The target is a protease inhibitor I42 family protein from Methylobacterium, possibly one domain of it: MSTSTKHGVAKVGDDGTVALSAPADGVGGFRWQLELPPEVGTLVSREQSPGGAVGAGSETTFIVKVNDPDGGPVQLVKKRPWEQQPVEVLRYTISRD

The starting antibody Fv, with heavy (HC) and light (LC) chains each numbered sequentially: VH: EVQLVESGGGLVQPGGSLRLSCAASGFTLSDSLMSWVRQAPGKGLEWVSVILASGTTSYADSVKGRFTISRHNSKNTLYLQMNSLRAEDTAVYYCARIGVRTRVWGQGTTVTVSS VL: DIVMTQSPSFLSASVGDRVTITCRASQGGFSYLAWYQQKPGKAPKLLIYAASNLASGVPSRFSGSGSGTEFTLTISSLQPEDFATYYCQQYSSNLTYTFGQGTKLEIK

Predicted starting complex, target first:
């Protein structure tokens, strides 16, 4: 039983938003979901684009209006909607530098 | 130096009203998640209300419909309007700026609801 | 709404002891949990954010861990200034925050 965890850094833009990108979700019904506590921010939009390869699924970018640009960790989890345990976690550090 | 100063507490009868103020300095209040938290004498912390930078608000069930959180951006001041007060609302009320890595609190203002 | 239950509610310990306080949430799925320290007559002080991250200016003897529904605060070697009441706090999906009932840590 293990869930892989990766890290990224995302910088807050001049408009107070940050873009948090997830890699393509692939096949098998997996989707990337954003864990977003209110002290991090509010979801503005969810943008999807095709993955690089045929059958690769979609890449998703979450646009978040940051409530406190001091920064801190936020994570995306990859799982099937009907499953409890993620198979992959991508942890961003939000930075206002 | 980020600072929060609460005021407006006092003694009030049940069914009465009171407005608390929280003056902010060192940051722009309207860019922040702001919250009210209370603590009854000898009891634990209880979340009361929050206002997001967007202006979206939320309330604890115990105060919903009776309390209103608001802000006046040019005065850099947060408010809590408390109506239909009850004895169980007796507490020290704290104003807080909620960030991911930092939480800034005022020193609190005391509200006593008693006949 | 999420109910946060702390264990123990009261703890007696000696200087130098390793102390662990647990916080259990009635619903899981989020790893964002804060720990606070409060001394009598003072506002709460943030110790840990997002379950495991040490807040600025907090001594390294404090640490947090856990995920899902179970979280812990550990003090690796208790100091005299650590006698206080400790609270966990988490948010719910309905934009609400909930504190645990508190753990009072007293000198033995």
């Amino acid at each position: 039983m293990s869930t892989s965890t990766k890290h990224g850094v995302a910088k807050v833009g001049d408009d107070g938003t940050v873009a948090l990108s997830a890699p393509a979700d692939g096949v098998g019904g997996f989707r990337w979901q954003l864990e977003l506590p209110p002290e991090v921010g509010t979801l503005v939009s969810r943008e999807q684009s095709p993955g690089g390869a045929v059958g690769a699924g979609s890449e998703t970018t979450f646009i978040v209006k940051v409530n406190d640009p001091d920064g801190g960790p936020v994570q995306l989890v990859k799982k099937r909607p009907w499953e409890q345990q993620p198979v992959e976690v991508l942890r961003y550090t939000i930075s206002r530098d | 130096e980020v600072q929060l100063v609460e005021s407006g507490g006092g003694l009030v009868q049940p069914g009465g009203s009171l407005r608390l103020s929280c003056a902010a300095s060192g940051f722009t209040l309207s860019d922040s998640l702001m919250s009210w938290v209370r603590q009854a004498p000898g009891k634990g912390l209880e979340w009361v209300s929050v206002i997001l930078a967007s202006g979206t608000t939320s309330y604890a069930d115990s105060v919903k419909g009776r309390f209103t959180i608001s802000r006046h951006n040019s005065k850099n001041t947060l408010y809590l309007q408390m109506n239909s007060l009850r004895a169980e609302d007796t507490a020290v009320y704290y104003c807080a700026r909620i960030g991911v890595r930092t939480r800034v609190w005022g020193q609190g203002t005391t509200v006593t609801v008693s006949s | 709404d999420i109910v946060m239950t702390q264990s123990p509610s009261f703890l007696s310990a000696s200087v130098g002891d390793r102390v662990t306080i647990t916080c259990r949430a009635s619903q899981g799925g989020f790893s964002y949990l804060a720990w606070y320290q409060q001394k009598p007559g003072k506002a709460p002080k943030l110790l840990i954010y997002a379950a495991s991250n040490l807040a600025s200016g907090v001594p390294s003897r404090f640490s947090g861990s856990g995920s899902g529904t179970e979280f812990t605060l550990t003090i690796s070697s208790l100091q005299p200034e650590d006698f206080a009441t400790y609270y966990c706090q988490q948010y719910s999906s309905n934009l609400t925050y909930t504190f645990g009932q508190g753990t009072k840590l007293e000198i033995k």

Nothing here is measured in a lab: all structures are predicted, and each effect is judged by a computed interface score.

The first variant is HC G99R/LC S92T, in CDR-H3 and CDR-L3. Neither old residue has assignable contacts, since the starting design has no reliable placement. Computed binding goes up sharply, and this becomes the incumbent. HC Arg99 lies against target Pro69, while LC Thr92 makes no lasting contact. Replacing the flexible glycine may steady the loop, though the two changes are not separated.

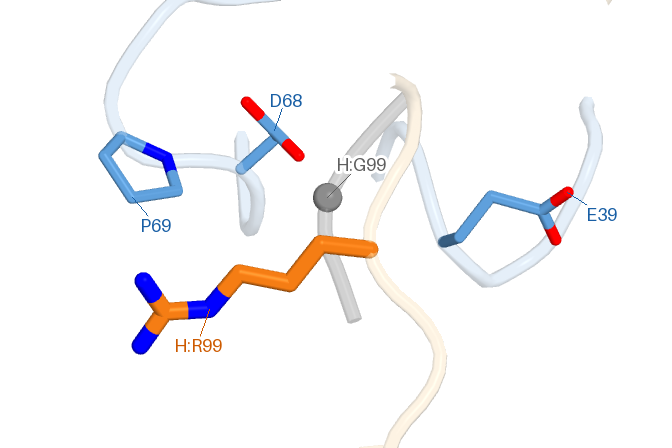
HC G99R beside target Glu39, Asp68 and Pro69, with the old side chain gray, the new one orange and the target blue. In every panel, a dashed line is a polar contact in that particular model; only those that persist from model to model count as bonds in the text.

In HC R101Y/LC Y49W, the outgoing CDR-H3 arginine forms a salt bridge with target Asp68, touches Asp70 and hydrogen-bonds to the Gly71 backbone. The framework tyrosine rests on target Pro73. The variant is far inferior by the score and is dropped. HC Tyr101 keeps only the Asp70 contact, and LC Trp49 still meets Pro73. HC Arg99 gains a salt bridge to Asp70, but HC Ile98, LC Tyr32 and LC Tyr91 each lose a contact, suggesting a wider disturbance of the fit.

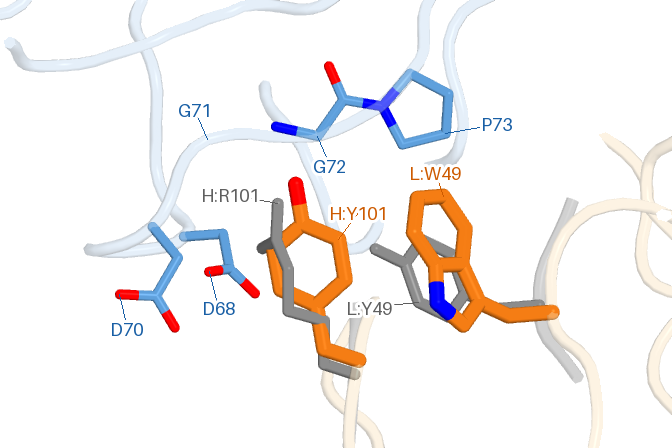
HC R101Y/LC Y49W near target Asp68, Asp70, Gly71 and Pro73.

HC L52W/I98N with LC F30R/Y32A replaces residues touching target Pro38, Glu39 and Glu35, respectively, along with LC Tyr32. That CDR-L1 ring spans target Glu35, Pro37 and Pro73 through Gln75, and hydrogen-bonds to the Val74 and Gln75 backbone. The set is expected to reduce affinity greatly and is rejected. No dependable pose remains. Losing so broad a ring contact is a plausible cause, among several.

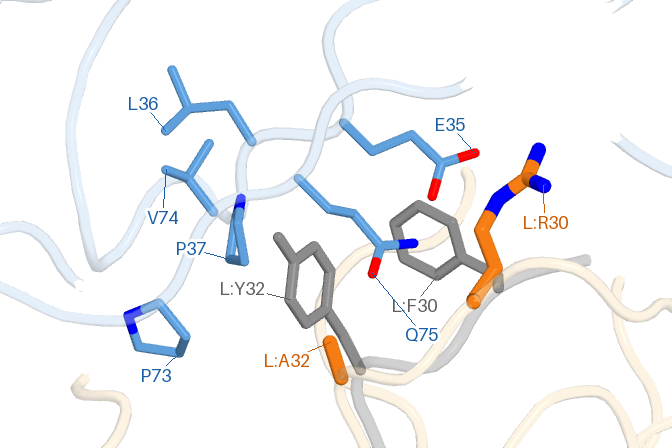
LC Y32A/F30R, overlaid on the earlier pose, near target Glu35, Pro37 and Pro73 through Gln75.

HC V100I/LC Y32E alters the same tyrosine and a CDR-H3 valine that sits against target Glu39, Val40 and Asp68, with a backbone hydrogen bond to Asp68. Computed binding goes down steeply, and the incumbent stays. The complex is too uncertain to read, but glutamate would trade a flat ring for a negative charge near target Glu35, probably a greater disruption than isoleucine's extra carbon.

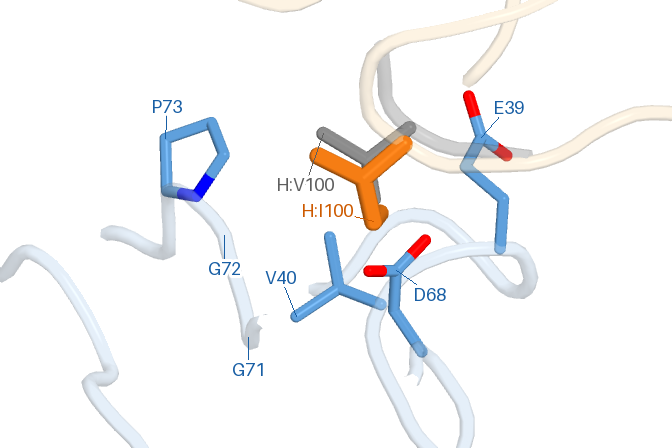
HC V100I, overlaid on the earlier pose, near target Glu39, Val40 and Asp68.

Next comes HC L52T with LC G29M/Y49E/Y91E. HC Leu52 touches target Pro38, LC Gly29 grazes Glu35, and LC Tyr49 covers Pro73. LC Tyr91, in CDR-L3, lies on Pro37 and Pro38 and hydrogen-bonds to the Leu36 backbone. Much inferior by the score, this variant is also discarded. It has no settled placement, perhaps because two rings suited to proline faces become carboxylates beside an acidic surface.

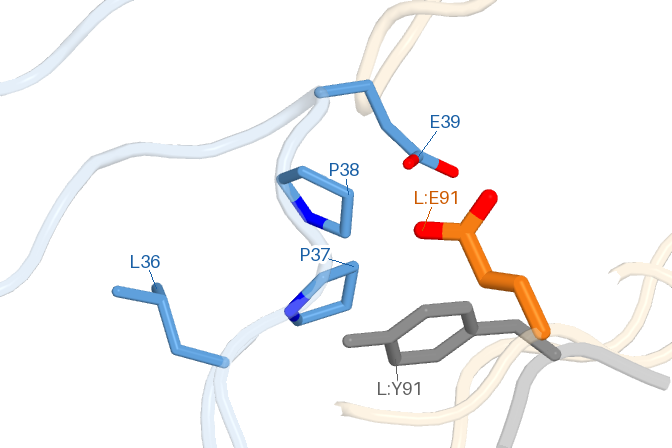
LC Y91E, overlaid on the earlier pose, near target Leu36 through Glu39.

HC A53P/S54N with LC F30W/Y32F changes two CDR-H2 residues without stable contacts, the phenylalanine on target Glu35 and the broadly engaged tyrosine. The combination is expected to enhance affinity and becomes the incumbent. LC Trp30 reaches target Leu36 as well as Glu35. LC Phe32 keeps the tyrosine's packing without its hydrogen bonds, suggesting that the ring matters more than the hydroxyl. HC Asn54 brushes target Thr42, and HC Pro53 stays clear. The larger indole may help, but no change is isolated.

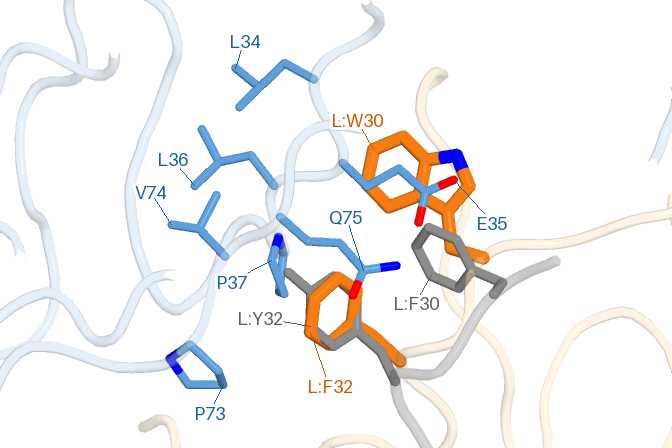
LC Y32F/F30W against target Glu35, Leu36, Pro37 and Pro73 through Gln75.

HC S58N/T102D exchanges residues in CDR-H2 and CDR-H3 that have no persistent target partner. Computed binding is essentially unchanged, so the incumbent stands. Neither replacement engages the target, which probably explains why even an added negative charge is tolerated.

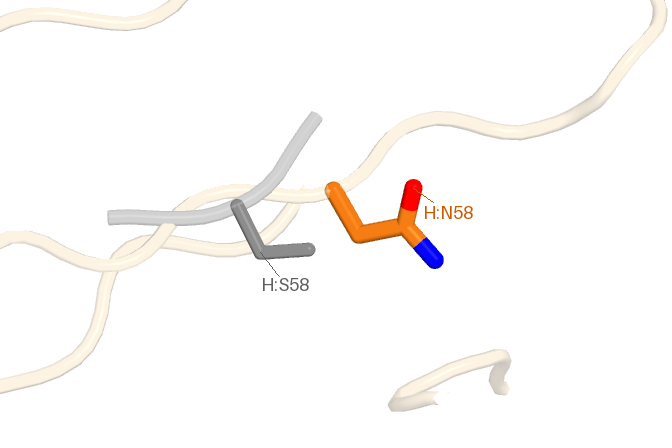
HC S58N, with no target residue close enough to draw.

In HC L52F/R99L, the leucine no longer has a regular contact in the incumbent, while the arginine lies on target Pro69. The pair is inferior by the score and is not kept. HC Phe52 reaches target Pro38, but LC Leu95 loses that proline and LC Tyr91 loses Pro37. HC Leu99 only skims Glu39, Asp68 and Pro69. The new ring may crowd the light chain, and the branched leucine may fit Pro69 poorly.

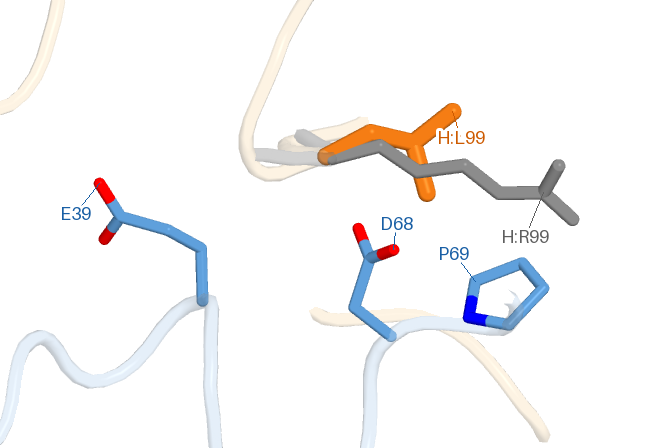
HC R99L near target Glu39, Asp68 and Pro69.

HC R103H/LC G28Q concerns two marginal contacts, the CDR-H3 arginine's with target Glu39 and the CDR-L1 glycine's with Gln84. The variant is level by the score and is not adopted. HC His103 falls out of contact, and LC Gln28 merely grazes target Gln84 through Pro86. Such glancing contacts seem to count for little.

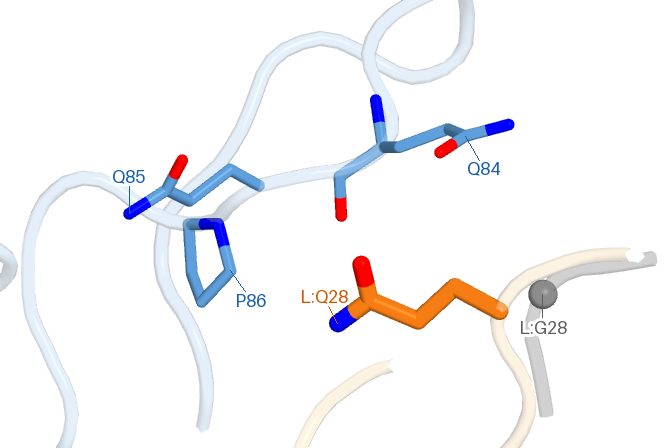
LC G28Q beside target Gln84, Gln85 and Pro86.

HC I98T/V100T with LC Y49R/Y91F acts on the isoleucine at target Glu39, the valine among Glu39, Val40, Asp68 and now Gly72, and the tyrosines on Pro73 and Pro37–Pro38. Computed binding goes down, leaving the incumbent in place. HC Thr98 still touches Glu39. HC Thr100 keeps the backbone bond and adds hydrogen bonds to Asp68 and Gly71, but loses the valine's packing. LC Arg49 leaves Pro73, and LC Phe91 retains only Pro38. HC Arg101 loses its polar links as HC Arg99 and Arg103 gain salt bridges. The new polar contacts apparently cannot repay the lost packing.

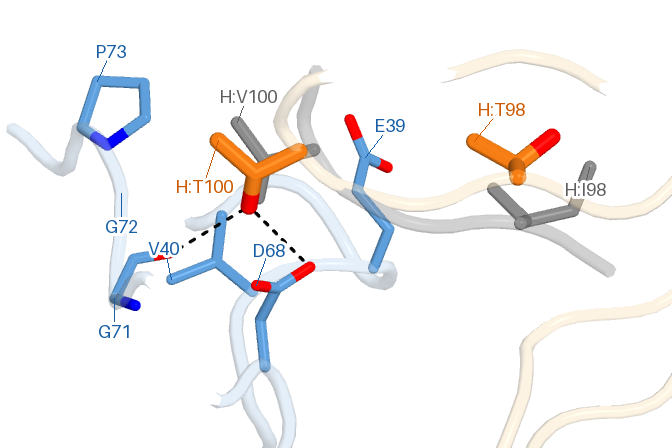
HC V100T/I98T near target Glu39, Val40, Asp68 and Gly71.

HC D31E with LC G28P/Y91M/Y97K alters a noncontacting CDR-H1 aspartate, the glycine near target Gln84, the tyrosine on Pro37–Pro38 and a CDR-L3 tyrosine brushing Pro38 and Glu39. Affinity is expected to stay about the same, and the incumbent holds. HC Glu31 remains unengaged, LC Pro28 rests on Gln84, LC Met91 keeps Pro38, and LC Lys97 forms a salt bridge with Glu39. Either gains offset losses, or position 91 needs only nonpolar bulk.

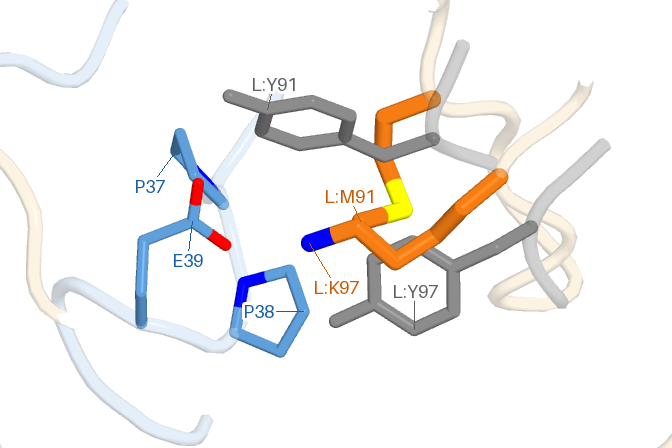
LC Y91M/Y97K near target Pro37, Pro38 and Glu39.

HC R99M/LC Y91F revisits the arginine on target Pro69 and the tyrosine on Pro37–Pro38. Computed binding holds steady, and neither change is retained. HC Met99 preserves the Pro69 contact, while LC Phe91 touches Pro38 alone. This suggests that a long, unbranched side chain serves at HC 99 even without charge, and that the LC 91 hydroxyl is dispensable.

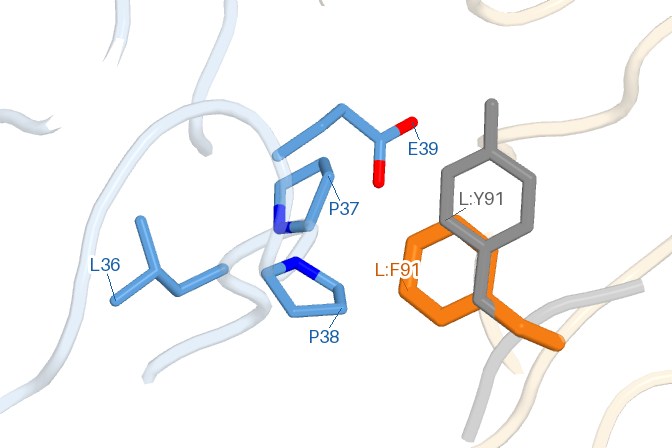
LC Y91F beside target Leu36 through Glu39.

HC V100H/LC G28Y enlarges the valine bonded to target Asp68 and the glycine near Gln84. The result is comparable by the score, so the incumbent remains. HC His100 keeps the backbone bond and packs against target Val40, Gly72 and Pro73. LC Tyr28 contacts Glu35, Gln84 and Pro86, and both it and LC Trp30 hydrogen-bond to Glu35. HC Arg101 loses its links to Asp68 and Gly71, a loss the new contacts may balance.

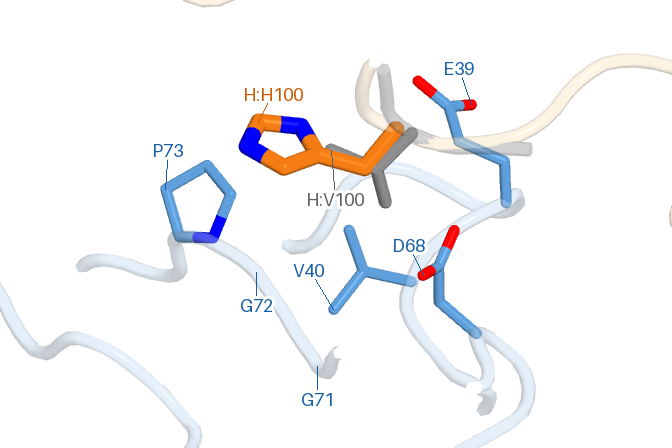
HC V100H near target Val40, Asp68, Gly72 and Pro73.

In LC S31I/F32W, the serine lightly touches target Glu35 and Gln75, and the phenylalanine spans Glu35, Pro37 and Pro73 through Gln75. Little change in affinity is expected, and the pair is set aside. LC Ile31 leans on Gln75, while LC Trp32 covers much the same patch and hydrogen-bonds to the Glu35 backbone. The site evidently accepts a larger ring without rewarding it.

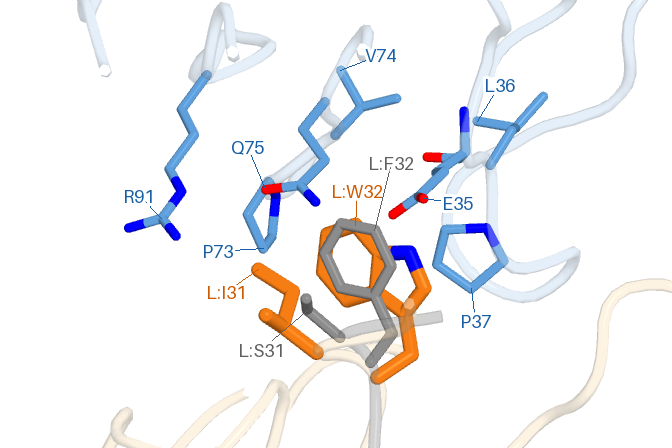
LC F32W/S31I against target Glu35, Pro37 and Pro73 through Gln75.

HC R99M/V100P with LC F32Y/Y91F changes the arginine on target Pro69, the valine bonded to Asp68, and the rings over Pro73 and Pro37–Pro38. Computed binding goes down heavily, and the variant is dropped. HC Pro100 still packs but lacks the backbone bond, HC Arg101 loses its salt bridge, and HC Met99 leaves Pro69. LC Tyr32 hydrogen-bonds to the target Pro73 and Val74 backbone, and LC Phe91 touches Pro37 and Pro38. Since HC R99M/LC Y91F is neutral and LC Tyr32 served in an earlier incumbent, suspicion falls mainly on proline, which has no backbone NH to donate.

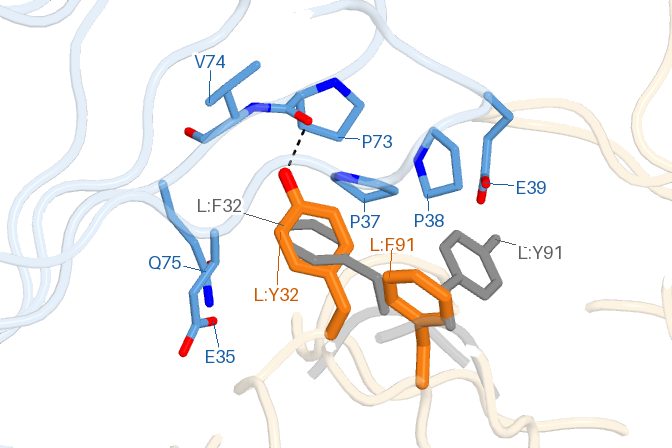
LC F32Y/Y91F near target Glu35, Pro37, Pro38 and Pro73 through Gln75.

The best design carries HC A53P/S54N/G99R and LC F30W/Y32F/S92T. It is far superior to the start by the score, with a moderately confident predicted interface.

Its sequence: VH: EVQLVESGGGLVQPGGSLRLSCAASGFTLSDSLMSWVRQAPGKGLEWVSVILPNGTTSYADSVKGRFTISRHNSKNTLYLQMNSLRAEDTAVYYCARIRVRTRVWGQGTTVTVSS VL: DIVMTQSPSFLSASVGDRVTITCRASQGGWSFLAWYQQKPGKAPKLLIYAASNLASGVPSRFSGSGSGTEFTLTISSLQPEDFATYYCQQYTSNLTYTFGQGTKLEIK

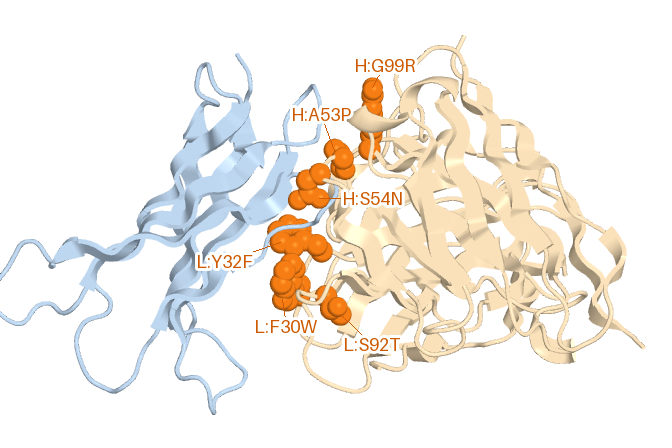
The final complex, with the target pale blue, the binder pale orange and side chains that differ from the start as orange spheres.

The predictions favor a binder that covers this target's prolines with rings and other nonpolar groups while engaging its acidic loop. The light chain supplies an aromatic at 32 across target Pro37 and Pro73 through Gln75, tryptophan at 30 on Glu35 and Leu36, and Tyr49 with Ala50 on Pro73. Tyrosine, phenylalanine or methionine at LC 91 joins LC Leu95 and HC Leu33 around target Pro38.

In CDR-H3, they favor Ile98 against target Glu39, arginine or methionine at 99 on Pro69, and a residue at 100 that both packs and keeps its backbone bond to Asp68, as valine and histidine do. HC Arg101 complements Asp68, although its salt bridge can apparently be traded for other contacts. The changes to avoid, all inferred from combined variants, are glutamate in place of the contact rings, alanine at LC 32, proline at HC 100, and polar bonds bought at the expense of packing.